# Side-chain swaps in a minibinder for a Clostridium GntR family regulator

The target is a GntR family transcriptional regulator from Clostridium.

Target sequence: MLRVDPRSSTPIYKQIEFRIKELILKGALKSGEKLPSVREMAVLLTINPNTISKAYGNLEREGIIETLRGKGTFITANYKGSVDEKKMEYIREVLKTIILEASYSGIDKEEFINIVKQIFSEIRSEKV

Starting binder: MDEEFELTEEEEKAVAIAEATLNELREIAERNPLTGEEKMKIAELLAEKYGKEYGIENFAEQHGGILALIVFELVKEQNERQERRRRLQ

This is the structural model for those sequences.
Amino acid sequence: MLRVDPRSSTPIYKQIEFRIKELILKGALKSGEKLPSVREMAVLLTINPNTISKAYGNLEREGIIETLRGKGTFITANYKGSVDEKKMEYIREVLKTIILEASYSGIDKEEFINIVKQIFSEIRSEKV
Amino acid sequence: MDEEFELTEEEEKAVAIAEATLNELREIAERNPLTGEEKMKIAELLAEKYGKEYGIENFAEQHGGILALIVFELVKEQNERQERRRRLQ
């Protein structure tokens, strides 16, 4: 059925979180759309329901999804990319760390910017 | 407590429809080069067909997230196959 990569160094719950975020960025999942339940997702991915629950819980704390009692789990309505100051500060701190690590590895500014451009391309488009 | 969850009757239907949709979409995509948008449209049509078999109207509208996951996974499978072919050449 649907697959995650259990051999990846990335924990399975983070792979699920990233995949949902990637689909939102690509426009494949839109605001207000219903996600599978934890149980449905666990069967579809052949993954322990507790792992799915952890991923959904993290996404819910980030405000990306919400669970409506008796109705299911949905992509947050009217999600339009309004940037909260706390989230911007978090993004900046993580980015500073990555830039320092890249610099110590000999990746200069231009190389780093090209990597970023490539990643944006990968997220926004799929090779078919 | 138990790590395994029993599916409700509605959840069983949704999973069954999703699996049937994916299996048929995969067969069509293997015979035809399709864009992601085309895969999504075909997935919607297949999901409506299989939804009717379980007495569910408008399955694609109500379960768009399942369909998006199916299409995305199929795109990933096909890209991985293409990359493997290139390495073996």

All structures and binding outcomes described here came from computation, and none was measured.

## Trial 1: L22K/K39F/I66Q

L22K/K39F/I66Q written as swaps, L22→K/K39→F/I66→Q, was predicted to be deleterious relative to the starting design. Binder L22 and I66 had rested against target M1 and P36, while binder K39 had no stable contact. The variant could not be placed reliably on the target. Putting polar groups at two hydrophobic contacts may have been costly, but the swaps were not tested separately.

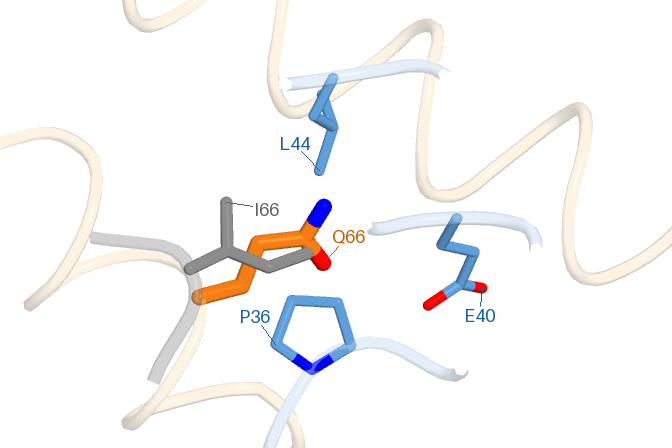
I66→Q is shown with target P36, E40 and L44, with the old side chain gray, the new one orange and target residues blue. Throughout, dashed lines are the polar contacts of just the one model drawn; the discussion ignores those that don't recur across predictions.

## Trial 2: E6→D/E11→D/V75→Y

The computed effect of E6→D/E11→D/V75→Y was unfavorable. In the binder's first helix, E11 had formed a hydrogen bond to target S37 and a salt bridge to R39, despite lying near the target's acidic E40. Binder E6 and V75 had only grazed the target. Aspartate keeps the charge with less reach, but no dependable binding geometry emerged to show which swap mattered.

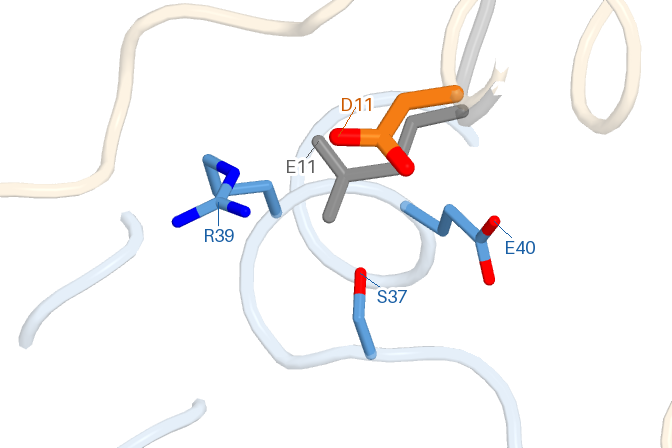
E11→D is shown with target S37, R39 and E40, with the variant laid onto the earlier design's pose.

## Trial 3: I66→R/Q78→M

I66→R/Q78→M was predicted to be deleterious. Both positions lay in the binder's third helix, where only I66 had a lasting contact, with target P36. The variant's placement was uncertain. A charged arginine plausibly suited the nonpolar proline ring less well than isoleucine, although Q78→M may have contributed.

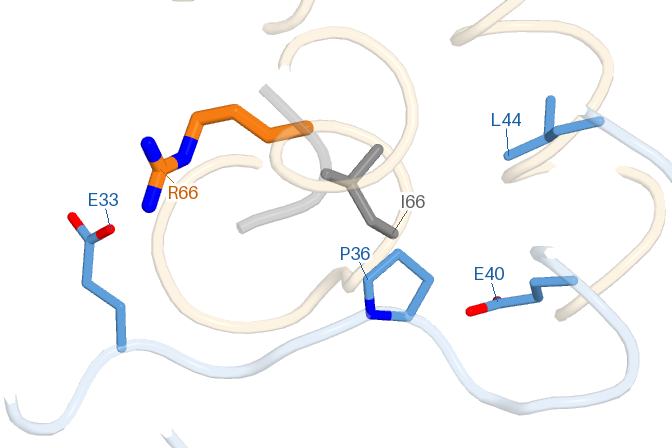
I66→R is shown with target E33, P36, E40 and L44.

## Trial 4: G65→Y

On its own, G65→Y was computed to be strongly unfavorable. Binder G65 had made a backbone-to-backbone hydrogen bond with K34 in a target loop, and the variant had no well-defined binding mode. Glycine lets two main chains approach closely, and a tyrosine ring probably left too little room.

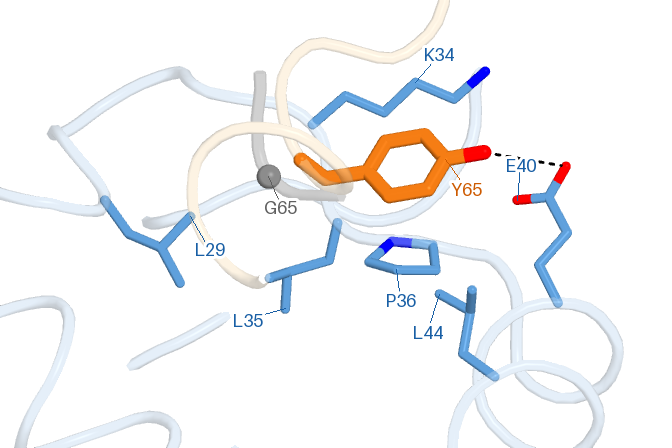
G65→Y is shown with target L29, K34, L35, P36, E40 and L44.

## Trial 5: E11→S/E19→L/I66→P

A strongly deleterious effect was predicted for E11→S/E19→L/I66→P. Serine removed the charge that had paired with target R39, leucine replaced a glutamate lying against target M1, and proline took the place of the isoleucine against target P36. Proline also lacks the amide hydrogen used in helical hydrogen bonding. With no trustworthy model of the complex, these possible costs could not be separated.

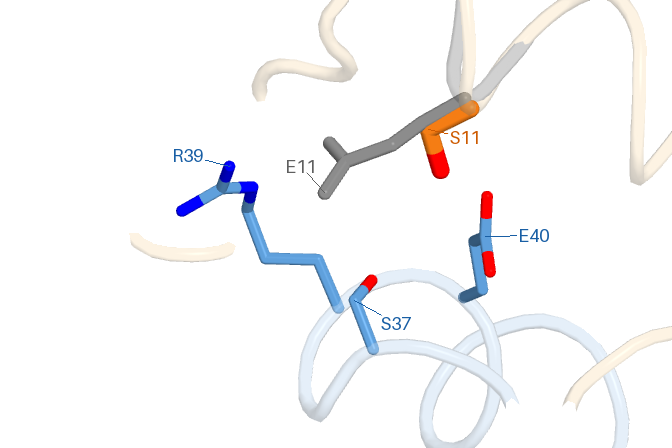
E11→S is shown with target S37, R39 and E40, with the variant laid onto the earlier design's pose.

## Trial 6: F72→W

F72→W was predicted to be neutral, so the starting design remained the current lead. Binder F72 had lain across R19, E22, L23 and K26 of a target helix. Tryptophan kept L23 and K26 and reached target E126, but gave up the other two. Binder L69 gained target L2, while binder E19 lost target M1. The gains and losses apparently balanced.

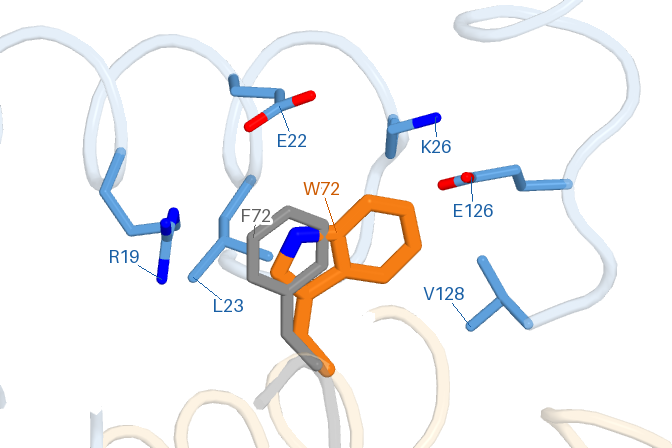
F72→W is shown with target R19, E22, L23, K26, E126 and V128.

## Trial 7: L69→A

The single swap L69→A was computed to be strongly unfavorable. From the third helix, binder L69 had contacted target L23, P36 and M41, and with alanine the binder no longer settled convincingly on the target. A methyl group was probably too small to fill this hydrophobic patch.

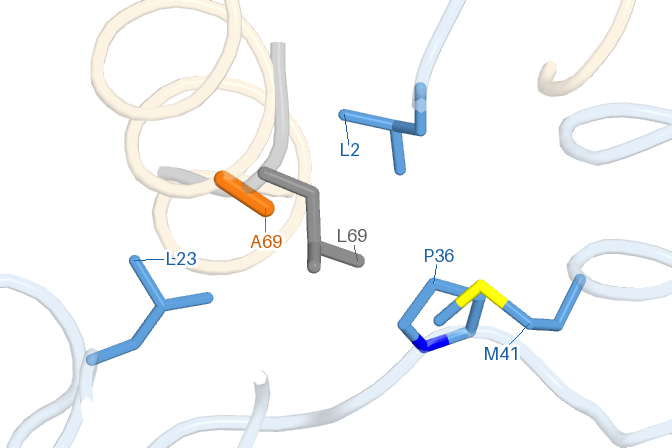
L69→A is shown with target L2, L23, P36 and M41.

## Trial 8: M40→R

M40→R was predicted to be strongly beneficial and became the current lead. In the binder's second helix, methionine had made no persistent target contact, whereas arginine formed a salt bridge with target E33. Its length and positive charge appeared well suited to reaching that acidic loop residue. Other contacts adjusted too: binder L69 gained target L2, binder F72 lost target K26, and binder E73 switched its salt bridge from target R19 to R3.

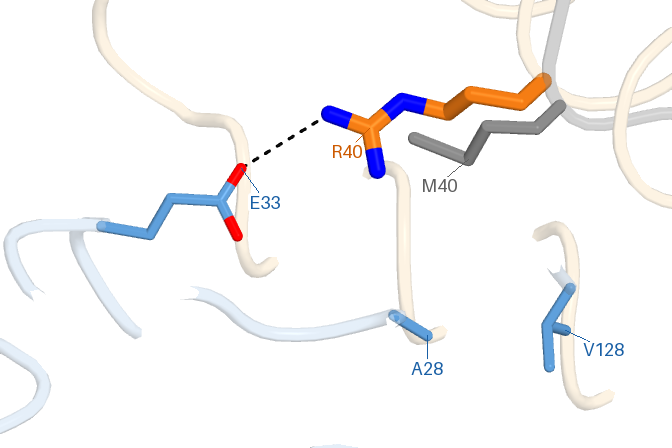
M40→R is shown with target A28, E33 and V128.

## Trial 9: A14→V/V71→G

Against the new lead, A14→V/V71→G was computed to be unfavorable. Binder V14 made fuller contact with target E40 than alanine had, but G71 lost valine's faint touch on target V128. The contact of binder L69 with target L2 and the salt bridge of binder E73 with target R3 also disappeared. Glycine may have loosened the third helix, though its effect was not isolated.

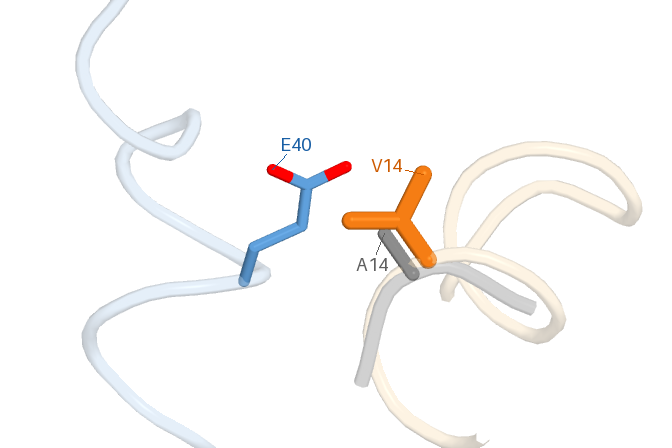
A14→V is shown with target E40.

## Trial 10: E6→R/Q62→G

The two loop swaps E6→R/Q62→G were predicted to be deleterious. Binder R6 made a backbone hydrogen bond to target R39, which glutamate had only brushed, and binder position 62 stayed marginally in touch with target K34. These contacts did not explain the decline, although added positive charge near R39 could have played a part.

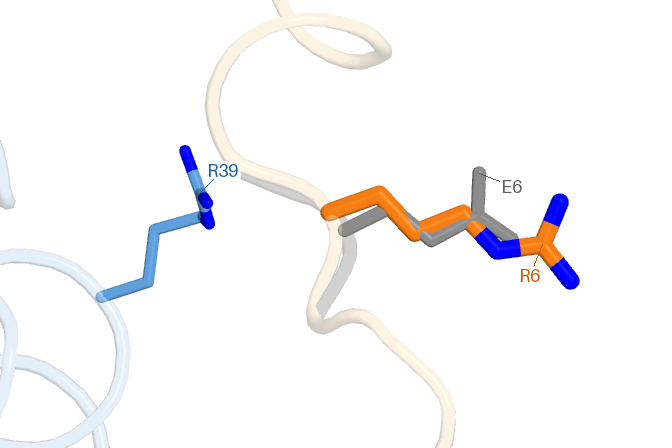
E6→R is shown with target R39.

## Trial 11: E11→D/F72→A

E11→D/F72→A was computed to be favorable, and both swaps were carried forward. The binder shifted on the target. Its D11 kept the salt bridge to target R39 and met V43, losing the S37 hydrogen bond but escaping the like charge of E40. Binder A72 retained target L23 and exchanged R19 and E22 for the nonpolar A28 and L29.

Binder F5 gained target I47 and N48, and binder H63 hydrogen-bonded to target E40. The losses included the bond between binder G65 and target K34. The smaller side chains may have allowed this new seating together. Since E11→D had also appeared in unfavorable trial 2, it could not be credited alone.

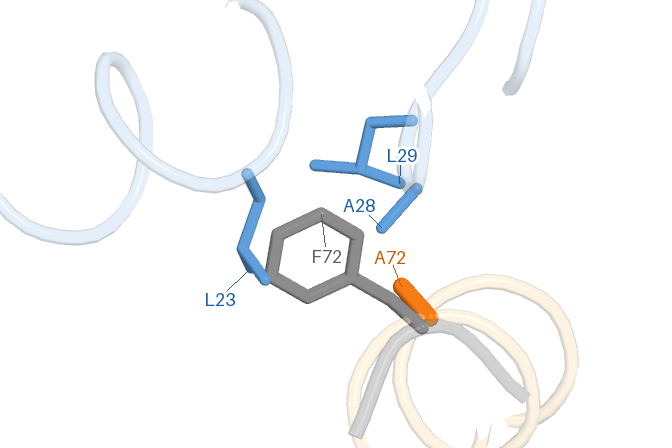
F72→A is shown with target L23, A28 and L29, with the old binder laid onto the new pose.

## Trial 12: I66→R/A72→L

For I66→R/A72→L, the prediction was strongly deleterious. In the current lead, binder I66 lay against target P36, E40 and L44, and binder A72 against target L23, A28 and L29. The variant yielded no reliable complex. Arginine again put charge beside nonpolar residues, and leucine may have crowded the shifted interface, but either or both could have been responsible.

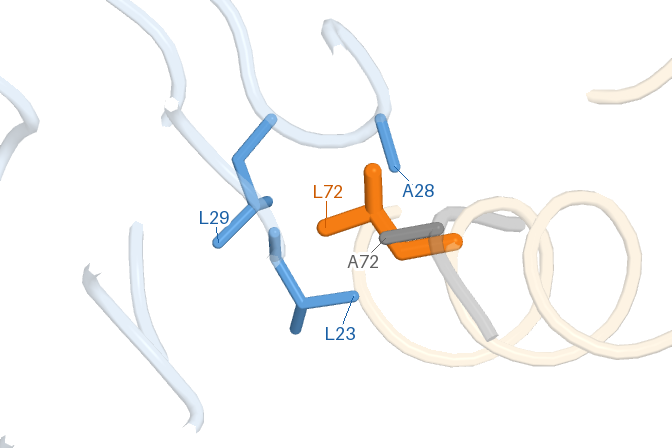
A72→L is shown with target L23, A28 and L29, with the variant laid onto the earlier design's pose.

## Trial 13: L22→F

L22→F was computed to be strongly unfavorable. Phenylalanine touched target M1 as leucine had, but the binder moved. Its G65 regained the bond to target K34, its F5 lost target I47 and N48, and its D11 left target V43 to lie beside the like-charged E40. The cost seemed to come from this partial return to the earlier arrangement rather than from the M1 contact itself.

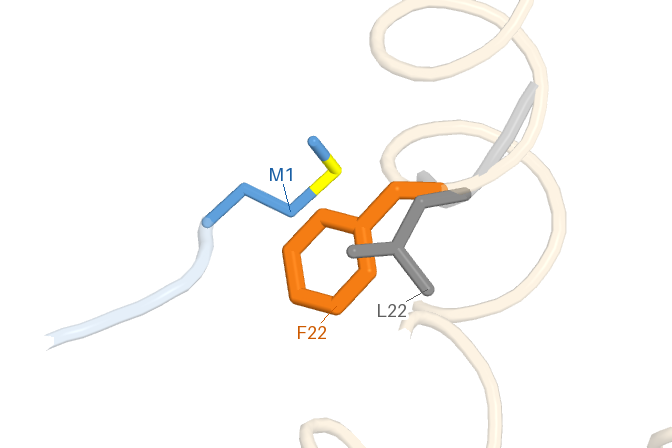
L22→F is shown with target M1.

## Trial 14: L22→M/L69→R

L22→M/L69→R was predicted to be strongly deleterious. Binder M22 still met target M1, and binder R69 kept leucine's contacts with target L2, P36 and M41, but binder I66 lost target P36. A charged group in that hydrophobic patch was a likely cost, consistent with trial 7 in favoring leucine, although L22→M may have shared the blame.

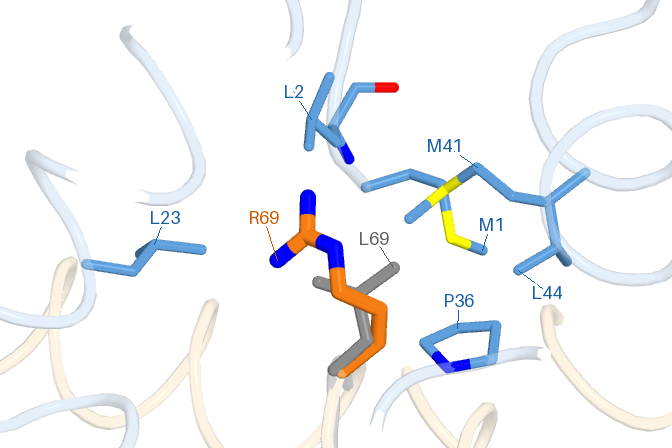
L69→R is shown with target M1, L2, L23, P36, M41 and L44.

## Trial 15: L22→F/A29→S/A68→N

The combination L22→F/A29→S/A68→N was predicted to be beneficial and became the current lead. Binder A68 had only skimmed target L29 and K34, whereas asparagine's amide formed a hydrogen bond to the K34 backbone. Binder F22 kept target M1, S29 made no lasting contact, and E73 gained target L23. Because L22→F alone had been unfavorable, the gain depended on one or both accompanying swaps. The new hydrogen bond was the most plausible explanation.

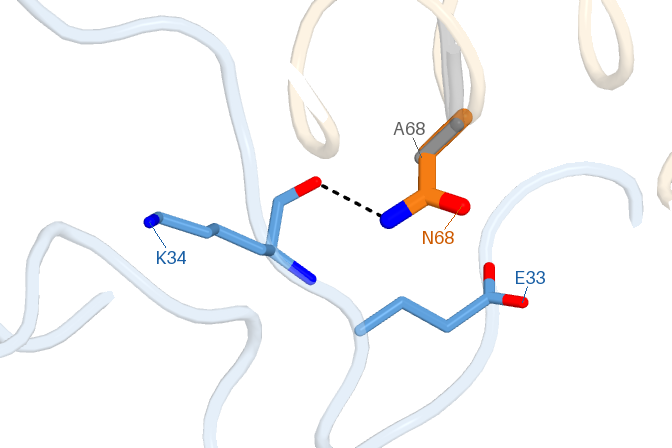
A68→N is shown with target E33 and K34.

## Trial 16: F5→L

The predicted effect of F5→L was neutral, and the swap was not kept. In the binder's N-terminal loop, leucine retained target A42, I47 and P49, lost V43 and N48, and gained T46. This largely nonpolar surface appeared to accept an aliphatic side chain about as well as an aromatic one.

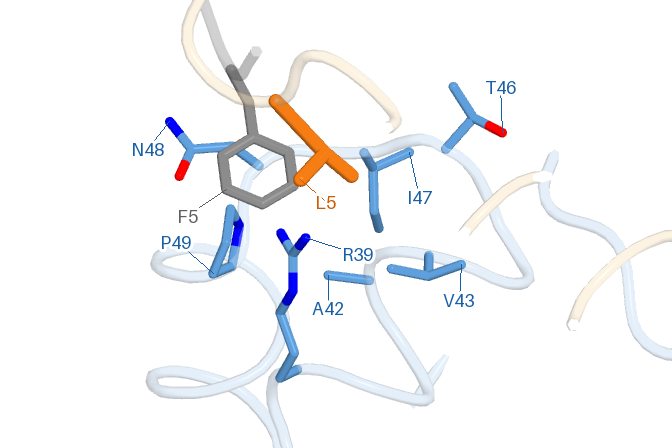
F5→L is shown with target R39, A42, V43, T46, I47, N48 and P49.

## Trial 17: V15→Y/F22→Y/E73→R

V15→Y/F22→Y/E73→R was computed to be unfavorable. Binder Y15 added target L44 to its V43 contact, and binder Y22 stayed against target M1, which binder I70 now also touched. Binder R73 hydrogen-bonded to the target's M1 backbone, but lost glutamate's salt bridge to R19 and its contacts with L2 and L23, and lay near the positive R3. The charge reversal may have outweighed the added contacts, though it was not tested alone.

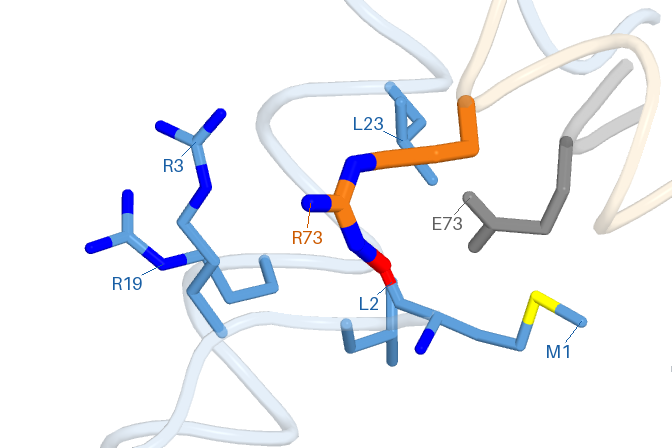
E73→R is shown with target M1, L2, R3, R19 and L23.

## What the predictions favor

The best design came from trial 15 and carried E11→D/L22→F/A29→S/M40→R/A68→N/F72→A. It was predicted to be far better than the start, with a confidently modelled interface.

Final binder: MDEEFELTEEDEKAVAIAEATFNELREISERNPLTGEEKRKIAELLAEKYGKEYGIENFAEQHGGILNLIVAELVKEQNERQERRRRLQ

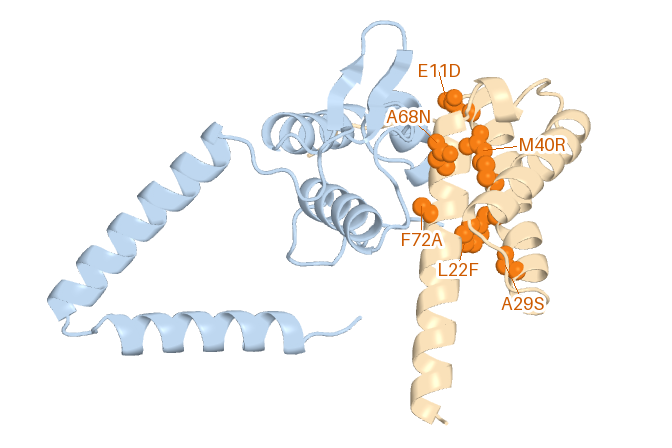
The whole final complex is shown with the target pale blue, the binder pale orange and the side chains that differ from the start as orange spheres.

The predictions favor a hydrophobic center on the binder's third helix, with leucine at 69 against target L2, P36 and M41, and isoleucine at 66 against target P36 and L44. Alanine at 72 suits target L23, A28 and L29 in the final arrangement, although aromatic residues were accommodated in the earlier one. Further along the interface, phenylalanine or leucine at binder position 5 covers target A42, I47 and P49, while binder L7 and V15 meet target V43.

Around this center, the favored polar groups have complementary partners: binder D11 with target R39, binder E73 with target R19, binder H63 with target E40, and binder N68 with the target's K34 backbone. Arginine at binder position 40 gave the only large gain from a single swap, probably by reaching target E33, though that salt bridge was not among the final design's main contacts.

The predictions argue against tyrosine at binder position 65, alanine at 69, and phenylalanine at 22 without its accompanying swaps. Less directly, since the evidence came from combined swaps, they discourage polar residues or proline at 66 and arginine at 69 or 73.